The target is a DUF7716 domain-containing protein from Cystobacterineae, a group of myxobacteria; the sequence used may be a single domain of it, and the label DUF marks a domain of unknown function. The binder is a nanobody of 114 residues. Every structure described here is modelled, and every verdict on binding rests on computed interface scores, not on laboratory measurement.

Target sequence: MDKLLSLGEVLVHINECHWEDFLYAEGRPPWTVETRCVVIERDPYSDELPEAAKALSLVPVLQVSDVKSVVRNAKQQRPDVSTEDLVRALTFYFQKDAYIDFGLES

Starting binder sequence: QVQLVESGGGLVQVGGSLRLSCVVSGSVSSMSLIGWYRQAPGKRREMVADISRFGHAYYAGSVKGRFTISRDNAKKTSYLQMNNVKPEDTGVYYCRLLYYGLYWGQGTQVTVSS

A model of the two together, with the target as the first chain:
């Protein structure tokens, strides 16, 4: 089931998502806590974008396994990291191909 | 404009090996998910393997243990190492990139002969 959620809620609950699924989001980066998104499971026989992603013109972000790595890294830096900072970390990783360093962005 | 170019296809004997390459060019800063699909005559195109930005690979059951996917992000290239090939591996192999959209290469023919 393709449930449309806020990006903030997805990042907070990313450990509940299957590692091989894929995160799609509304709009190009930078994203916000309120960005609409969906986690969509793999269909090995489909050669098109998932129907939900096409219907809502969603942008493919990262595989859930990679999103979990971004969130884990952010929490290792700041155990009480805000949801806004999780979204910043995701955006930074997507754009820079590197983990954000919260100490450098004071 | 994003363009995908496959190479390395050809004739290979049963039990042999072949390595496919896919080079991505154009306005691509990074690759979120890149992979390989194949299509045998008269069949649907099916996923063979793909690999995430951090290197998490997913394989179709029919190729797991025989094929290895890898990526070189600096070269914007994906490789599919095909080992111990079987007749059912015959088909056109397509590179696929998920990056702001879905992009396909033109395909490269792999023919497994006995």
């Amino acid at each position: 089931m393709d449930k449309l959620l806020s990006l903030g809620e997805v990042l907070v609950h990313i450990n509940e998502c299957h590692w091989e699924d894929f995160l799609y989001a509304e709009g190009r980066p930078p994203w916000t806590v309120e960005t609409r998104c969906v986690v969509i499971e793999r269909d090995p026989y489909s050669d098109e974008l998932p129907e939900a992603a096409k219907a809502l013109s969603l942008v493919p972000v990262l595989q859930v396994s990679d999103v979990k790595s971004v969130v884990r890294n952010a929490k290792q830096q700041r155990p009480d990291v805000s949801t806004e900072d999780l979204v910043r970390a995701l955006t930074f990783y997507f754009q820079k191909d590197a983990y954000i360093d919260f100490g450098l962005e004071s | 404009q994003v363009q995908l170019v496959e190479s390395g296809g050809g004739l290979v004997q049963v039990g042999g090996s072949l390595r496919l390459s896919c080079v991505v060019s154009g306005s691509v800063s990074s690759m979120s998910l890149i992979g390989w699909y194949r299509q045998a005559p008269g069949k649907r195109r099916e996923m063979v393997a793909d690999i995430s930005r951090f290197g998490h690979a997913y394989y179709a059951g029919s190729v797991k243990g025989r094929f290895t996917i890898s990526r070189d992000n600096a070269k914007k290239t994906s490789y599919l190492q095909m080992n111990n090939v079987k007749p059912e591996d015959t088909g056109v192999y397509y590179c696929r990139l998920l990056y702001y959209g879905l992009y396909w290469g033109q395909g490269t023919q792999v023919t497994v002969s006995s």

Residues are numbered sequentially along each chain, so the nanobody positions do not follow an antibody numbering scheme.

The site on the target is mixed in character. A strand running from Val59 through Pro60, Val61 and Leu62 to Gln63 forms its middle, with Phe22 on another strand and Phe94 on a helix adding aromatic surface. Around this greasy centre lie charged residues: Arg28 and Arg42 are basic, while Asp47, Glu48, Asp66 and Asp97 are acidic. Trp19, Pro29, Trp31, Pro44 and Tyr45 sit in the surrounding loops.

The starting nanobody meets this surface with all three CDRs and part of its framework. In CDR1, Ser32 hydrogen-bonds to the backbone of the target's Val61 and Leu33 rests on Phe22. In CDR2, Asp50 forms a salt bridge with Arg42, and Arg53 forms one with Asp97 while also bonding to the backbone of Tyr93. Phe54, His56 and Tyr58 extend the CDR2 contact across Asp66, Ser65 and Trp19. In CDR3, Leu98 covers Phe22 and Pro60, Tyr100 reaches Arg28, Pro29, Val59 and Phe94, and Leu102 sits against Glu48 and Leu49. From the framework, Arg45 pairs with Asp47. This design is the first template; a variant replaces it only when it is predicted to do better.

The variant S52G changes a CDR2 residue. For binding to the target, S52G is predicted to be detrimental. In the template, Ser52 packs against the target's Gln63 and hydrogen-bonds to Asp66. Glycine has no side chain to do either, and keeps only a marginal contact with Asp66. The loss of that small polar group plausibly accounts for the drop. The template keeps Ser52.

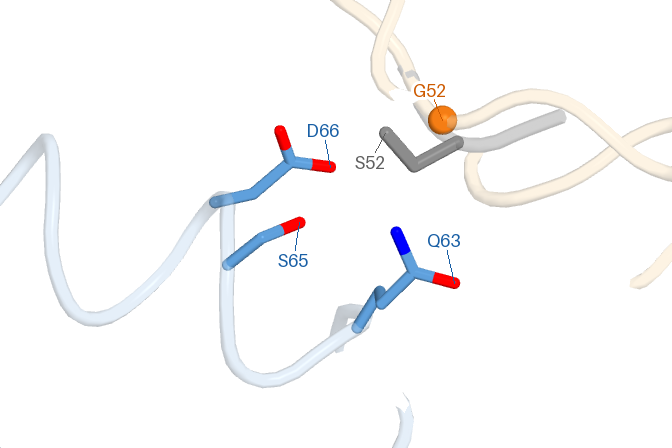
S52G in close-up, with the old side chain in gray, the new residue in orange and the target's Gln63, Ser65 and Asp66 in blue. In every panel, a dashed line is a polar contact in that particular model; the description keeps to bonds found in a majority of the models.

The variant Y100L changes a CDR3 residue. Its predicted standing against the template: Y100L outperforms it. Tyr100 lies over the target's Arg28, Pro29, Val59 and Phe94. Leu100 keeps Arg28, Pro29 and Phe94, exchanges Val59 for Trp31, and adds a backbone-to-backbone hydrogen bond with Pro60. Nearby, the binder's Tyr99 now packs on Phe94 and Tyr37 bonds to the backbone of Ser46, while Phe54 gives up Tyr93 and Tyr99 of the target. A likely reason is that a compact aliphatic side chain suits this greasy patch and lets the loop sit closer to the strand. Leu100 is carried forward into the template.

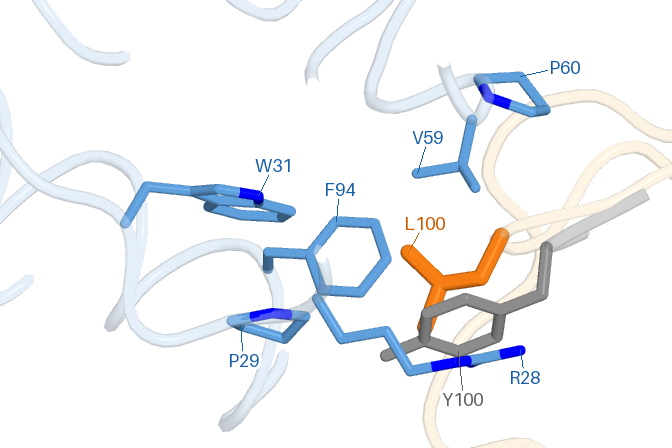
Y100L in close-up, with the target's Arg28, Pro29, Trp31, Val59, Pro60 and Phe94.

The variant S32Q changes a CDR1 residue. As a variant of the template, S32Q is predicted to be a much weaker binder of the target. Ser32 makes one contact, a side-chain hydrogen bond to the backbone of the target's Val61. Gln32 loses it and lies against Leu62 and Phe94 instead. The longer side chain probably does not fit where the small serine does, and the new packing does not make up for that. Ser32 stays.

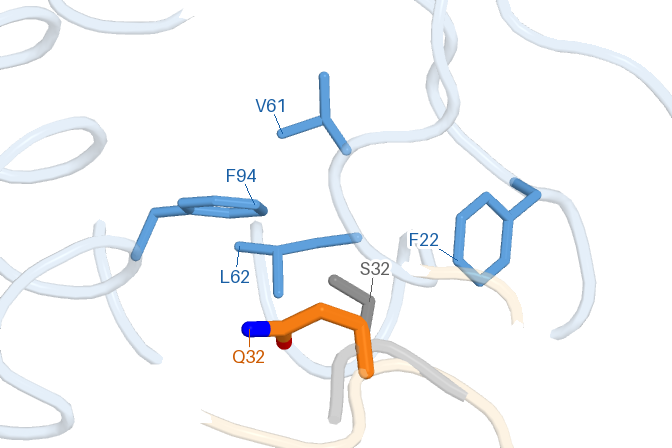
S32Q in close-up, with the target's Phe22, Val61, Leu62 and Phe94.

The variant D50V changes a CDR2 residue. For binding to the target, D50V is predicted to be strongly detrimental. Asp50 forms a salt bridge with the target's Arg42; Val50 only grazes that arginine. Tyr58 gains packing on Trp19, but His56 loses its packing on Ser65. The simplest inference is that an uncharged side chain leaves the positive charge of Arg42 without its partner. Asp50 stays.

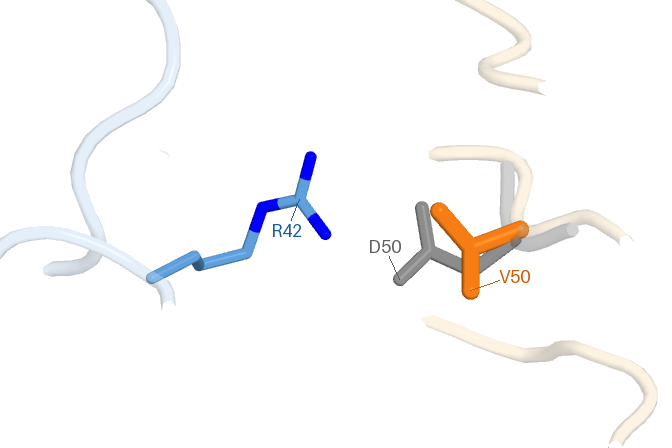
D50V in close-up, with the target's Arg42.

The variant R96S changes a residue at the start of CDR3. Its predicted standing against the template: R96S underperforms it by a wide margin. Arg96 has only marginal contact with the target's Ser46 and Asp47, so the contacts alone do not explain so large a fall. With Ser96 the modelled complex is too uncertain for any contact to be read from it. One possibility is that the positive charge of arginine matters near the acidic Asp47, and serine cannot supply it. Arg96 stays.

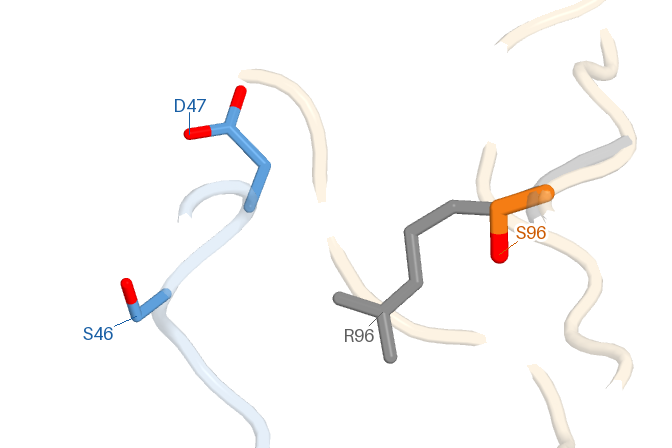
R96S in close-up, with the variant laid onto the earlier design's pose and the target's Ser46 and Asp47 shown.

The variant D50E returns to the CDR2 position facing Arg42. As a variant of the template, D50E is predicted to be a much weaker binder of the target. Glu50 keeps the negative charge and the salt bridge with the target's Arg42. What changes lies in the framework: Tyr37 loses its bond to the backbone of Ser46 and its packing on Asp47, and Arg45 loses its salt bridge with Asp47. The side chain is one carbon longer, and that extra length may be what disturbs the neighbouring contacts. Charge alone, then, does not seem to be enough here, and Asp50 stays.

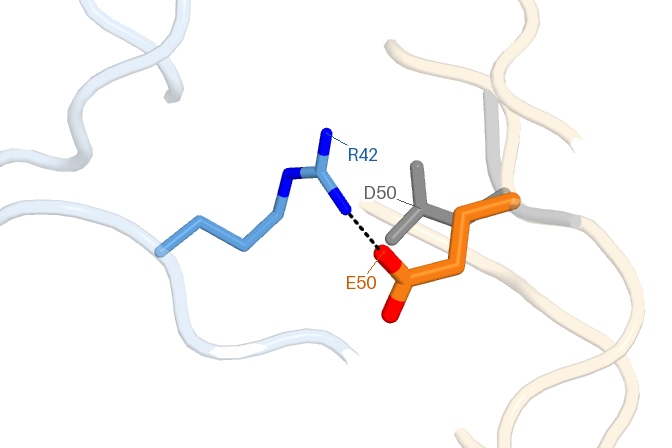
D50E in close-up, with the target's Arg42.

The variant L33F changes a CDR1 residue. For binding to the target, L33F is predicted to be strongly detrimental. Leu33 packs on the target's Phe22. With Phe33 the model no longer settles on a dependable arrangement, so there are no replacement contacts to compare. Phenylalanine is just as greasy as leucine but bulkier, which suggests that size, not polarity, is the difficulty. Leu33 stays.

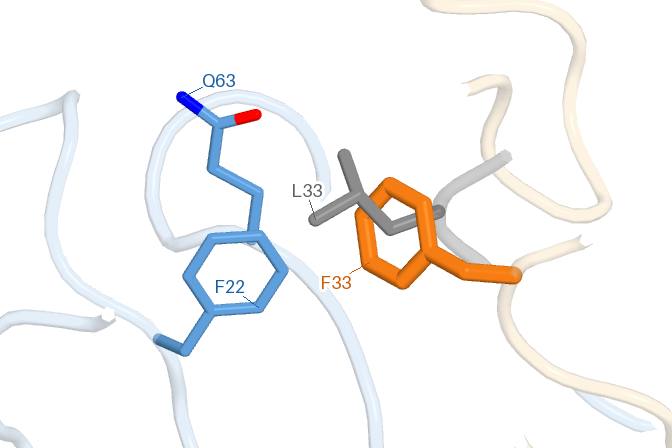
L33F in close-up, with the target's Phe22 and Gln63.

The variant L100F returns to the CDR3 position now held by leucine. Its predicted standing against the template: L100F underperforms it. Phe100 packs on the target's Arg28, Pro29, Val59 and Phe94, the same set that Tyr100 touched in the starting design. It gives up Trp31 and the backbone hydrogen bond with Pro60. The framework gains some contacts, with Arg44 and Glu46 packing on Tyr45 and Met47 pairing with the backbone of Pro44, but Tyr37 loses Ser46 and Asp47. Since both aromatic residues lack the Pro60 pairing and both rank below leucine, the bulk of the ring is a plausible cause. Leu100 stays.

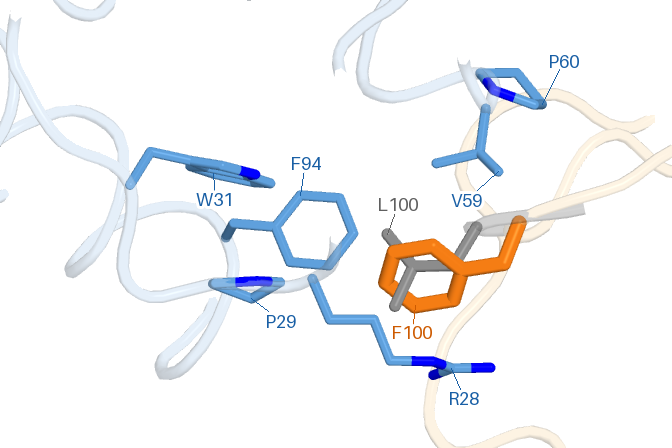
L100F in close-up, with the target's Arg28, Pro29, Trp31, Val59, Pro60 and Phe94.

The variant G101L changes the CDR3 residue next to Leu100. As a variant of the template, G101L is predicted to be a much weaker binder of the target. Gly101 makes only slight contact with the target's Pro60, and Leu101 makes no more than that despite its larger side chain. Elsewhere Arg44 gains packing on Tyr45, while Leu100 loses Arg28 and Phe54 loses its packing on Asp66. A side chain here seems to add bulk without adding useful contact. Gly101 stays.

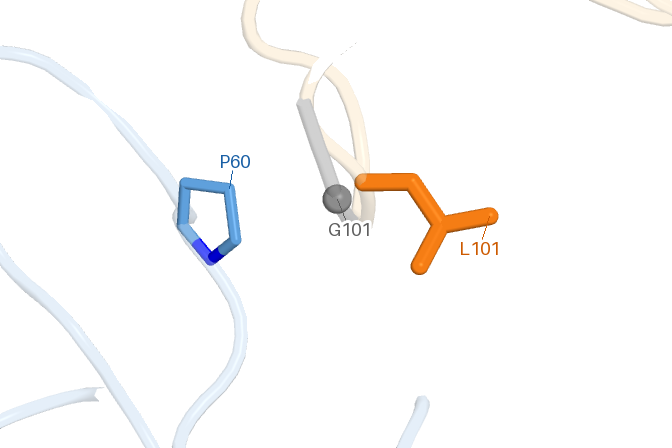
G101L in close-up, with the target's Pro60.

The variant S52G appears again, this time in a template that carries Leu100. For binding to the target, S52G is predicted to be beneficial. In this template Ser52 packs on the target's Gln63 but no longer shows the hydrogen bond to Asp66 seen in the starting design, so glycine has less to lose. Gly52 itself only brushes Gln63 and Asp66. The gains are next door: Arg53 now packs on Leu62 and Phe94, and Tyr58 packs on Trp19. Against that, Tyr37 loses its bond to the backbone of Ser46 and Leu100 loses Arg28. Removing the side chain may give Arg53 more freedom to settle. The two templates differ only at position 100, so the value of glycine at 52 appears to depend on what sits there. Gly52 is carried forward, and the template now holds both Leu100 and Gly52.

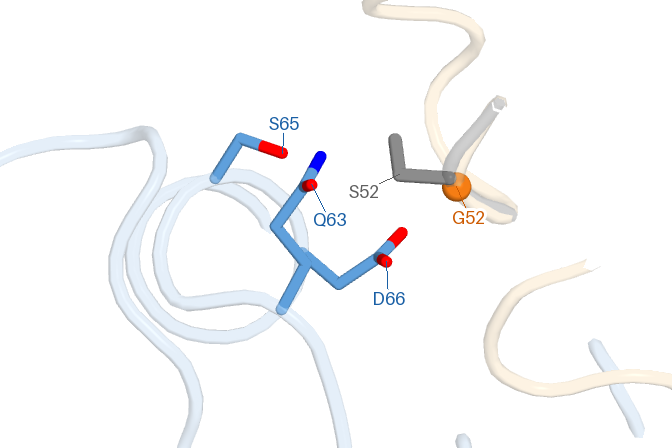
S52G in close-up, made in the template with Leu100, with the target's Gln63, Ser65 and Asp66.

The variant L102V changes a residue late in CDR3. Its predicted standing against the template: L102V underperforms it. Leu102 packs on the target's Glu48 and Leu49, whereas Val102 reaches only Leu49. Valine is still greasy but shorter, so lost reach is the likely explanation. Leu102 stays.

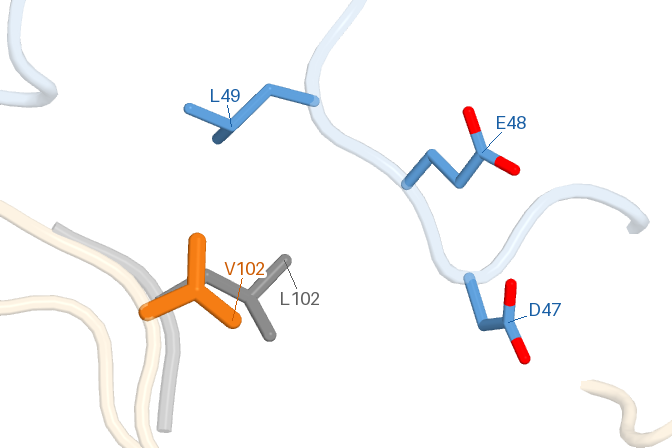
L102V in close-up, with the target's Asp47, Glu48 and Leu49.

The variant L102T tests the same position with a polar residue. As a variant of the template, L102T is predicted to be a much weaker binder of the target. Thr102 barely meets the target's Leu49 and misses Glu48 altogether. Some contacts appear elsewhere: Arg45 packs on Asp47, Phe54 on Tyr93, and His56 hydrogen-bonds to Ser65. Arg53, however, loses its packing on Leu62 and Phe94 and its bond to the backbone of Phe94. Threonine is close to valine in size but more polar, so the larger fall suggests that greasiness matters here as well as length. Leu102 stays.

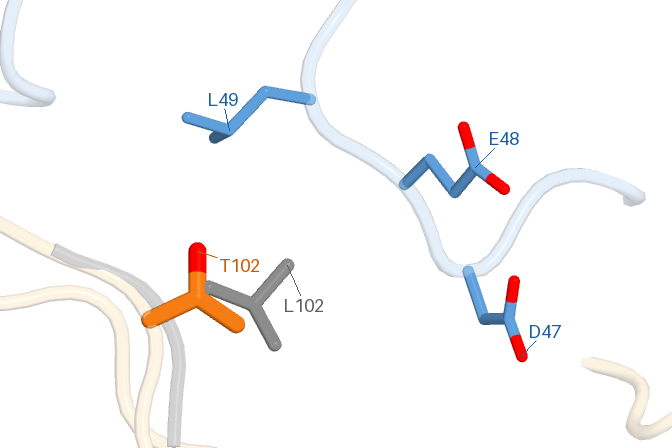
L102T in close-up, with the target's Asp47, Glu48 and Leu49.

The variant Y99R changes a CDR3 residue beside Leu100. For binding to the target, Y99R is predicted to be strongly detrimental. Tyr99 packs on the target's Phe94, one aromatic residue against another. With Arg99 the model gives no reliable placement, so the new side chain's contacts cannot be judged. A plausible reading is that a charged, non-aromatic side chain is a poor substitute next to Phe94. Tyr99 stays.

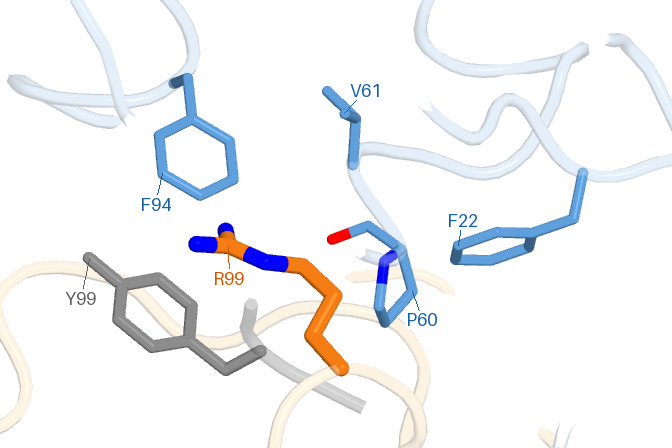
Y99R in close-up, with the variant laid onto the earlier design's pose and the target's Phe22, Pro60, Val61 and Phe94 shown.

The variant S32N returns to CDR1. Its predicted standing against the template: S32N underperforms it by a wide margin. Asn32 keeps the hydrogen bond to the backbone of the target's Val61 and adds packing on Phe94. Phe54 also gains Tyr93 and Tyr99, and Leu100 regains Arg28. On contacts alone this looks like an improvement, so they do not explain the result. Asparagine is larger than serine, as glutamine is, and a tight fit at this position remains a possible reason. Ser32 stays.

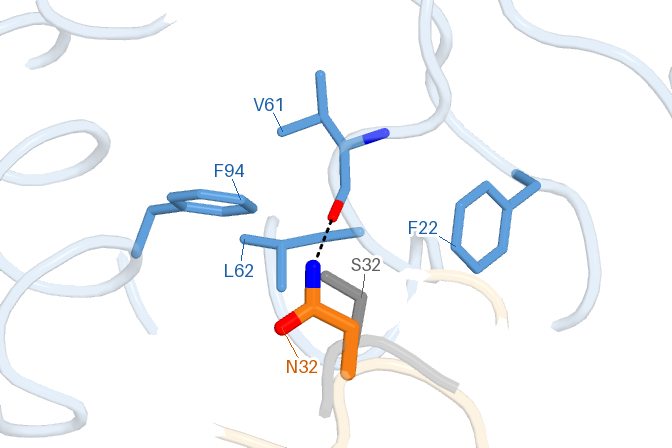
S32N in close-up, with the target's Phe22, Val61, Leu62 and Phe94.

The variant G101W puts a large aromatic residue at the CDR3 glycine. As a variant of the template, G101W is predicted to be a much weaker binder of the target. Gly101 has only its slight contact with the target's Pro60, and with Trp101 the model does not yield a trustworthy interface. The result agrees with that of leucine at the same position: bulk here seems to be unwelcome. Gly101 stays.

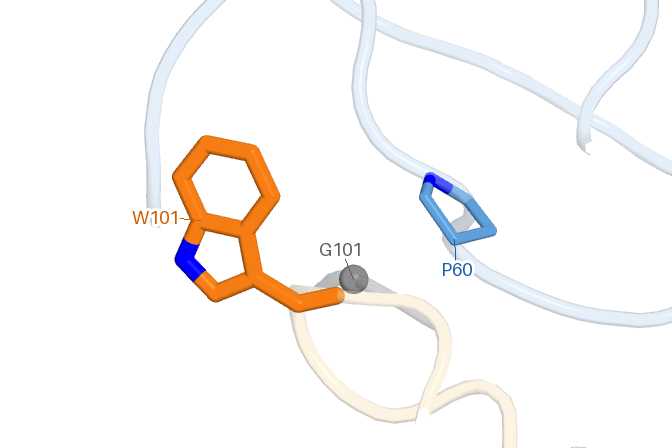
G101W in close-up, with the variant laid onto the earlier design's pose and the target's Pro60 shown.

The variant S32K places a long, charged residue in CDR1. For binding to the target, S32K is predicted to be strongly detrimental. The template's hydrogen bond from Ser32 to the backbone of the target's Val61 has no readable counterpart, because the complex with Lys32 is not modelled with any certainty. Lysine, like glutamine and asparagine, is larger than serine, and size is the one explanation that covers all three. Ser32 stays.

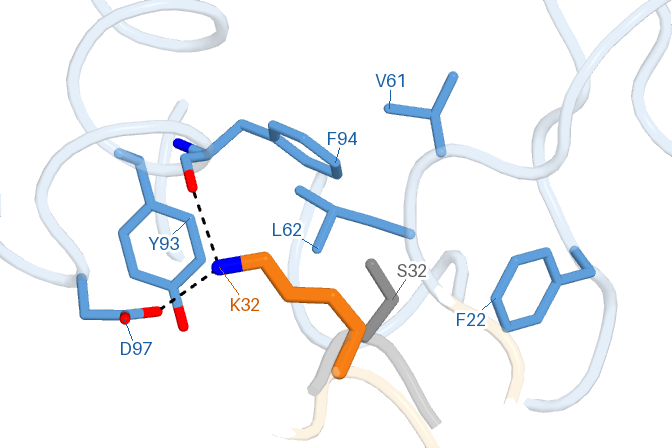
S32K in close-up, with the target's Phe22, Val61, Leu62, Tyr93, Phe94 and Asp97.

The variant R96I returns to the start of CDR3. Its predicted standing against the template: R96I underperforms it by a wide margin. Arg96 makes only faint contact with the target's Ser46 and Asp47, and Ile96 leaves the modelled pose unresolved. Serine and isoleucine differ in polarity but share the lack of a positive charge, so the charge of arginine may be what counts. The sparse contacts leave that uncertain. Arg96 stays.

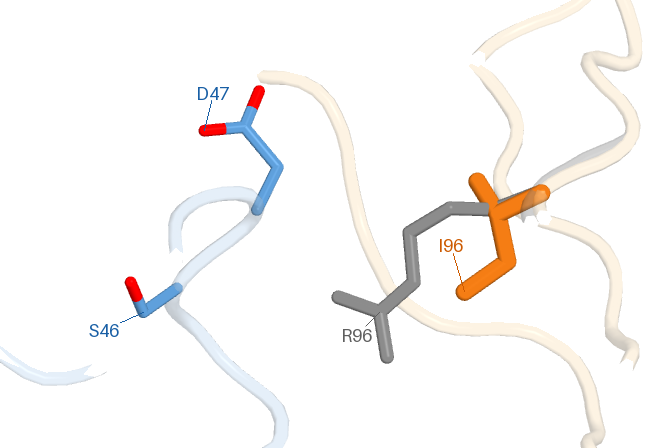
R96I in close-up, with the variant laid onto the earlier design's pose and the target's Ser46 and Asp47 shown.

The variant L100Q places a polar residue at the CDR3 position held by leucine. As a variant of the template, L100Q is predicted to be a much weaker binder of the target. Leu100 packs on the target's Pro29 and Phe94 and pairs with the backbone of Pro60. Gln100 keeps Phe94 and gains a hydrogen bond to Arg28, but loses Pro29 and the Pro60 pairing. Phe54 picks up Tyr93 and Tyr99 without rescuing the design. A polar side chain is probably a poor match for this greasy patch, even with a new hydrogen bond. Leu100 stays.

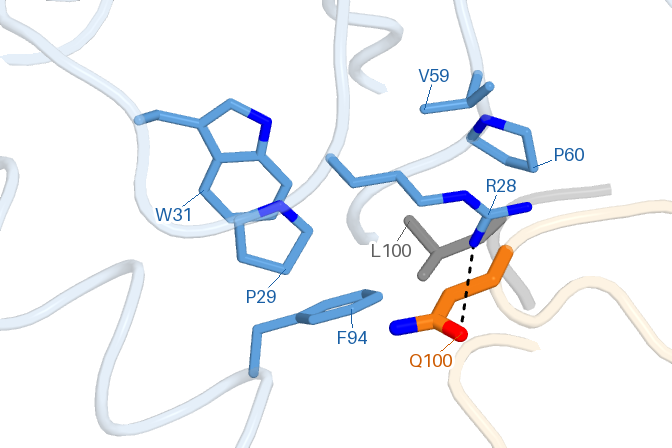
L100Q in close-up, with the target's Arg28, Pro29, Trp31, Val59, Pro60 and Phe94.

The variant G52Y puts a large aromatic residue at the CDR2 glycine. For binding to the target, G52Y is predicted to be strongly detrimental. Gly52 only skims the target's Gln63 and Asp66, and with Tyr52 no dependable interface emerges from the model. The likely problem is bulk, at a point where the template has no side chain at all. Gly52 stays.

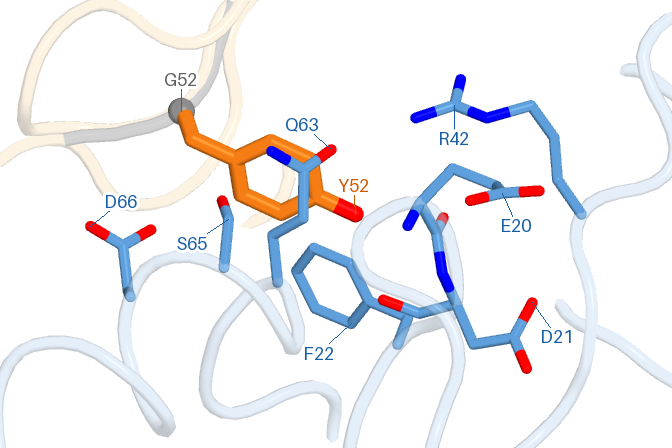
G52Y in close-up, with the variant laid onto the earlier design's pose and the target's Glu20, Asp21, Phe22, Arg42, Gln63, Ser65 and Asp66 shown.

The best design overall is therefore the starting nanobody with Y100L + S52G, and it is predicted to be a far stronger binder than the start. Its modelled interface is a confident one. Arg53 is its busiest residue, reaching the target's Leu62, Asp66, Tyr93, Phe94 and Asp97, while Leu100 holds Pro29, Phe94 and the backbone of Pro60.

Final binder sequence: QVQLVESGGGLVQVGGSLRLSCVVSGSVSSMSLIGWYRQAPGKRREMVADIGRFGHAYYAGSVKGRFTISRDNAKKTSYLQMNNVKPEDTGVYYCRLLYLGLYWGQGTQVTVSS

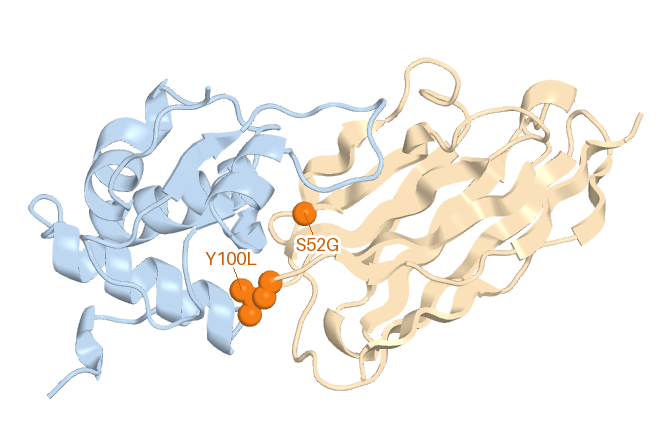
The whole final complex, with the target in pale blue, the binder in pale orange and the side chains that differ from the start as orange spheres.

Taken together, the predictions favor a binder that sets compact, greasy CDR3 side chains against the target's central patch and places charges precisely around its edge. At position 100, leucine is preferred over tyrosine, phenylalanine and glutamine, which argues for an aliphatic residue and against both rings and polar groups. At 102, leucine is again preferred: valine costs something and threonine costs much more, so both reach and greasiness appear to matter beside Glu48 and Leu49. Tyr99 is best left aromatic against Phe94, although arginine is the only alternative tried.

Charge needs the right geometry as well as the right sign. Position 50 favors aspartate facing the target's Arg42, since valine loses the salt bridge and glutamate keeps it yet still fares far worse. Arg96 is best kept near Asp47, though its faint contacts leave the reason open. Arg53, with its salt bridge to Asp97, and Arg45, paired with Asp47, look valuable in the model but are never varied, so their importance is inferred from contacts alone. The same holds for Phe54, His56, Tyr58 and Leu98.

Several positions call for restraint. Ser32 is preferred over glutamine, asparagine and lysine, and keeping its hydrogen bond to Val61 does not save the asparagine variant. Leu33 should not grow into phenylalanine against Phe22, and Gly101 tolerates neither leucine nor tryptophan. Position 52 carries the most conditional lesson: glycine is predicted to hurt beside Tyr100 and to help beside Leu100, while tyrosine does badly in the latter setting. A substitution rejected in one template can therefore merit another trial once a neighbouring part of the interface has changed, and extra contacts in a model are not, by themselves, a reason to expect tighter binding.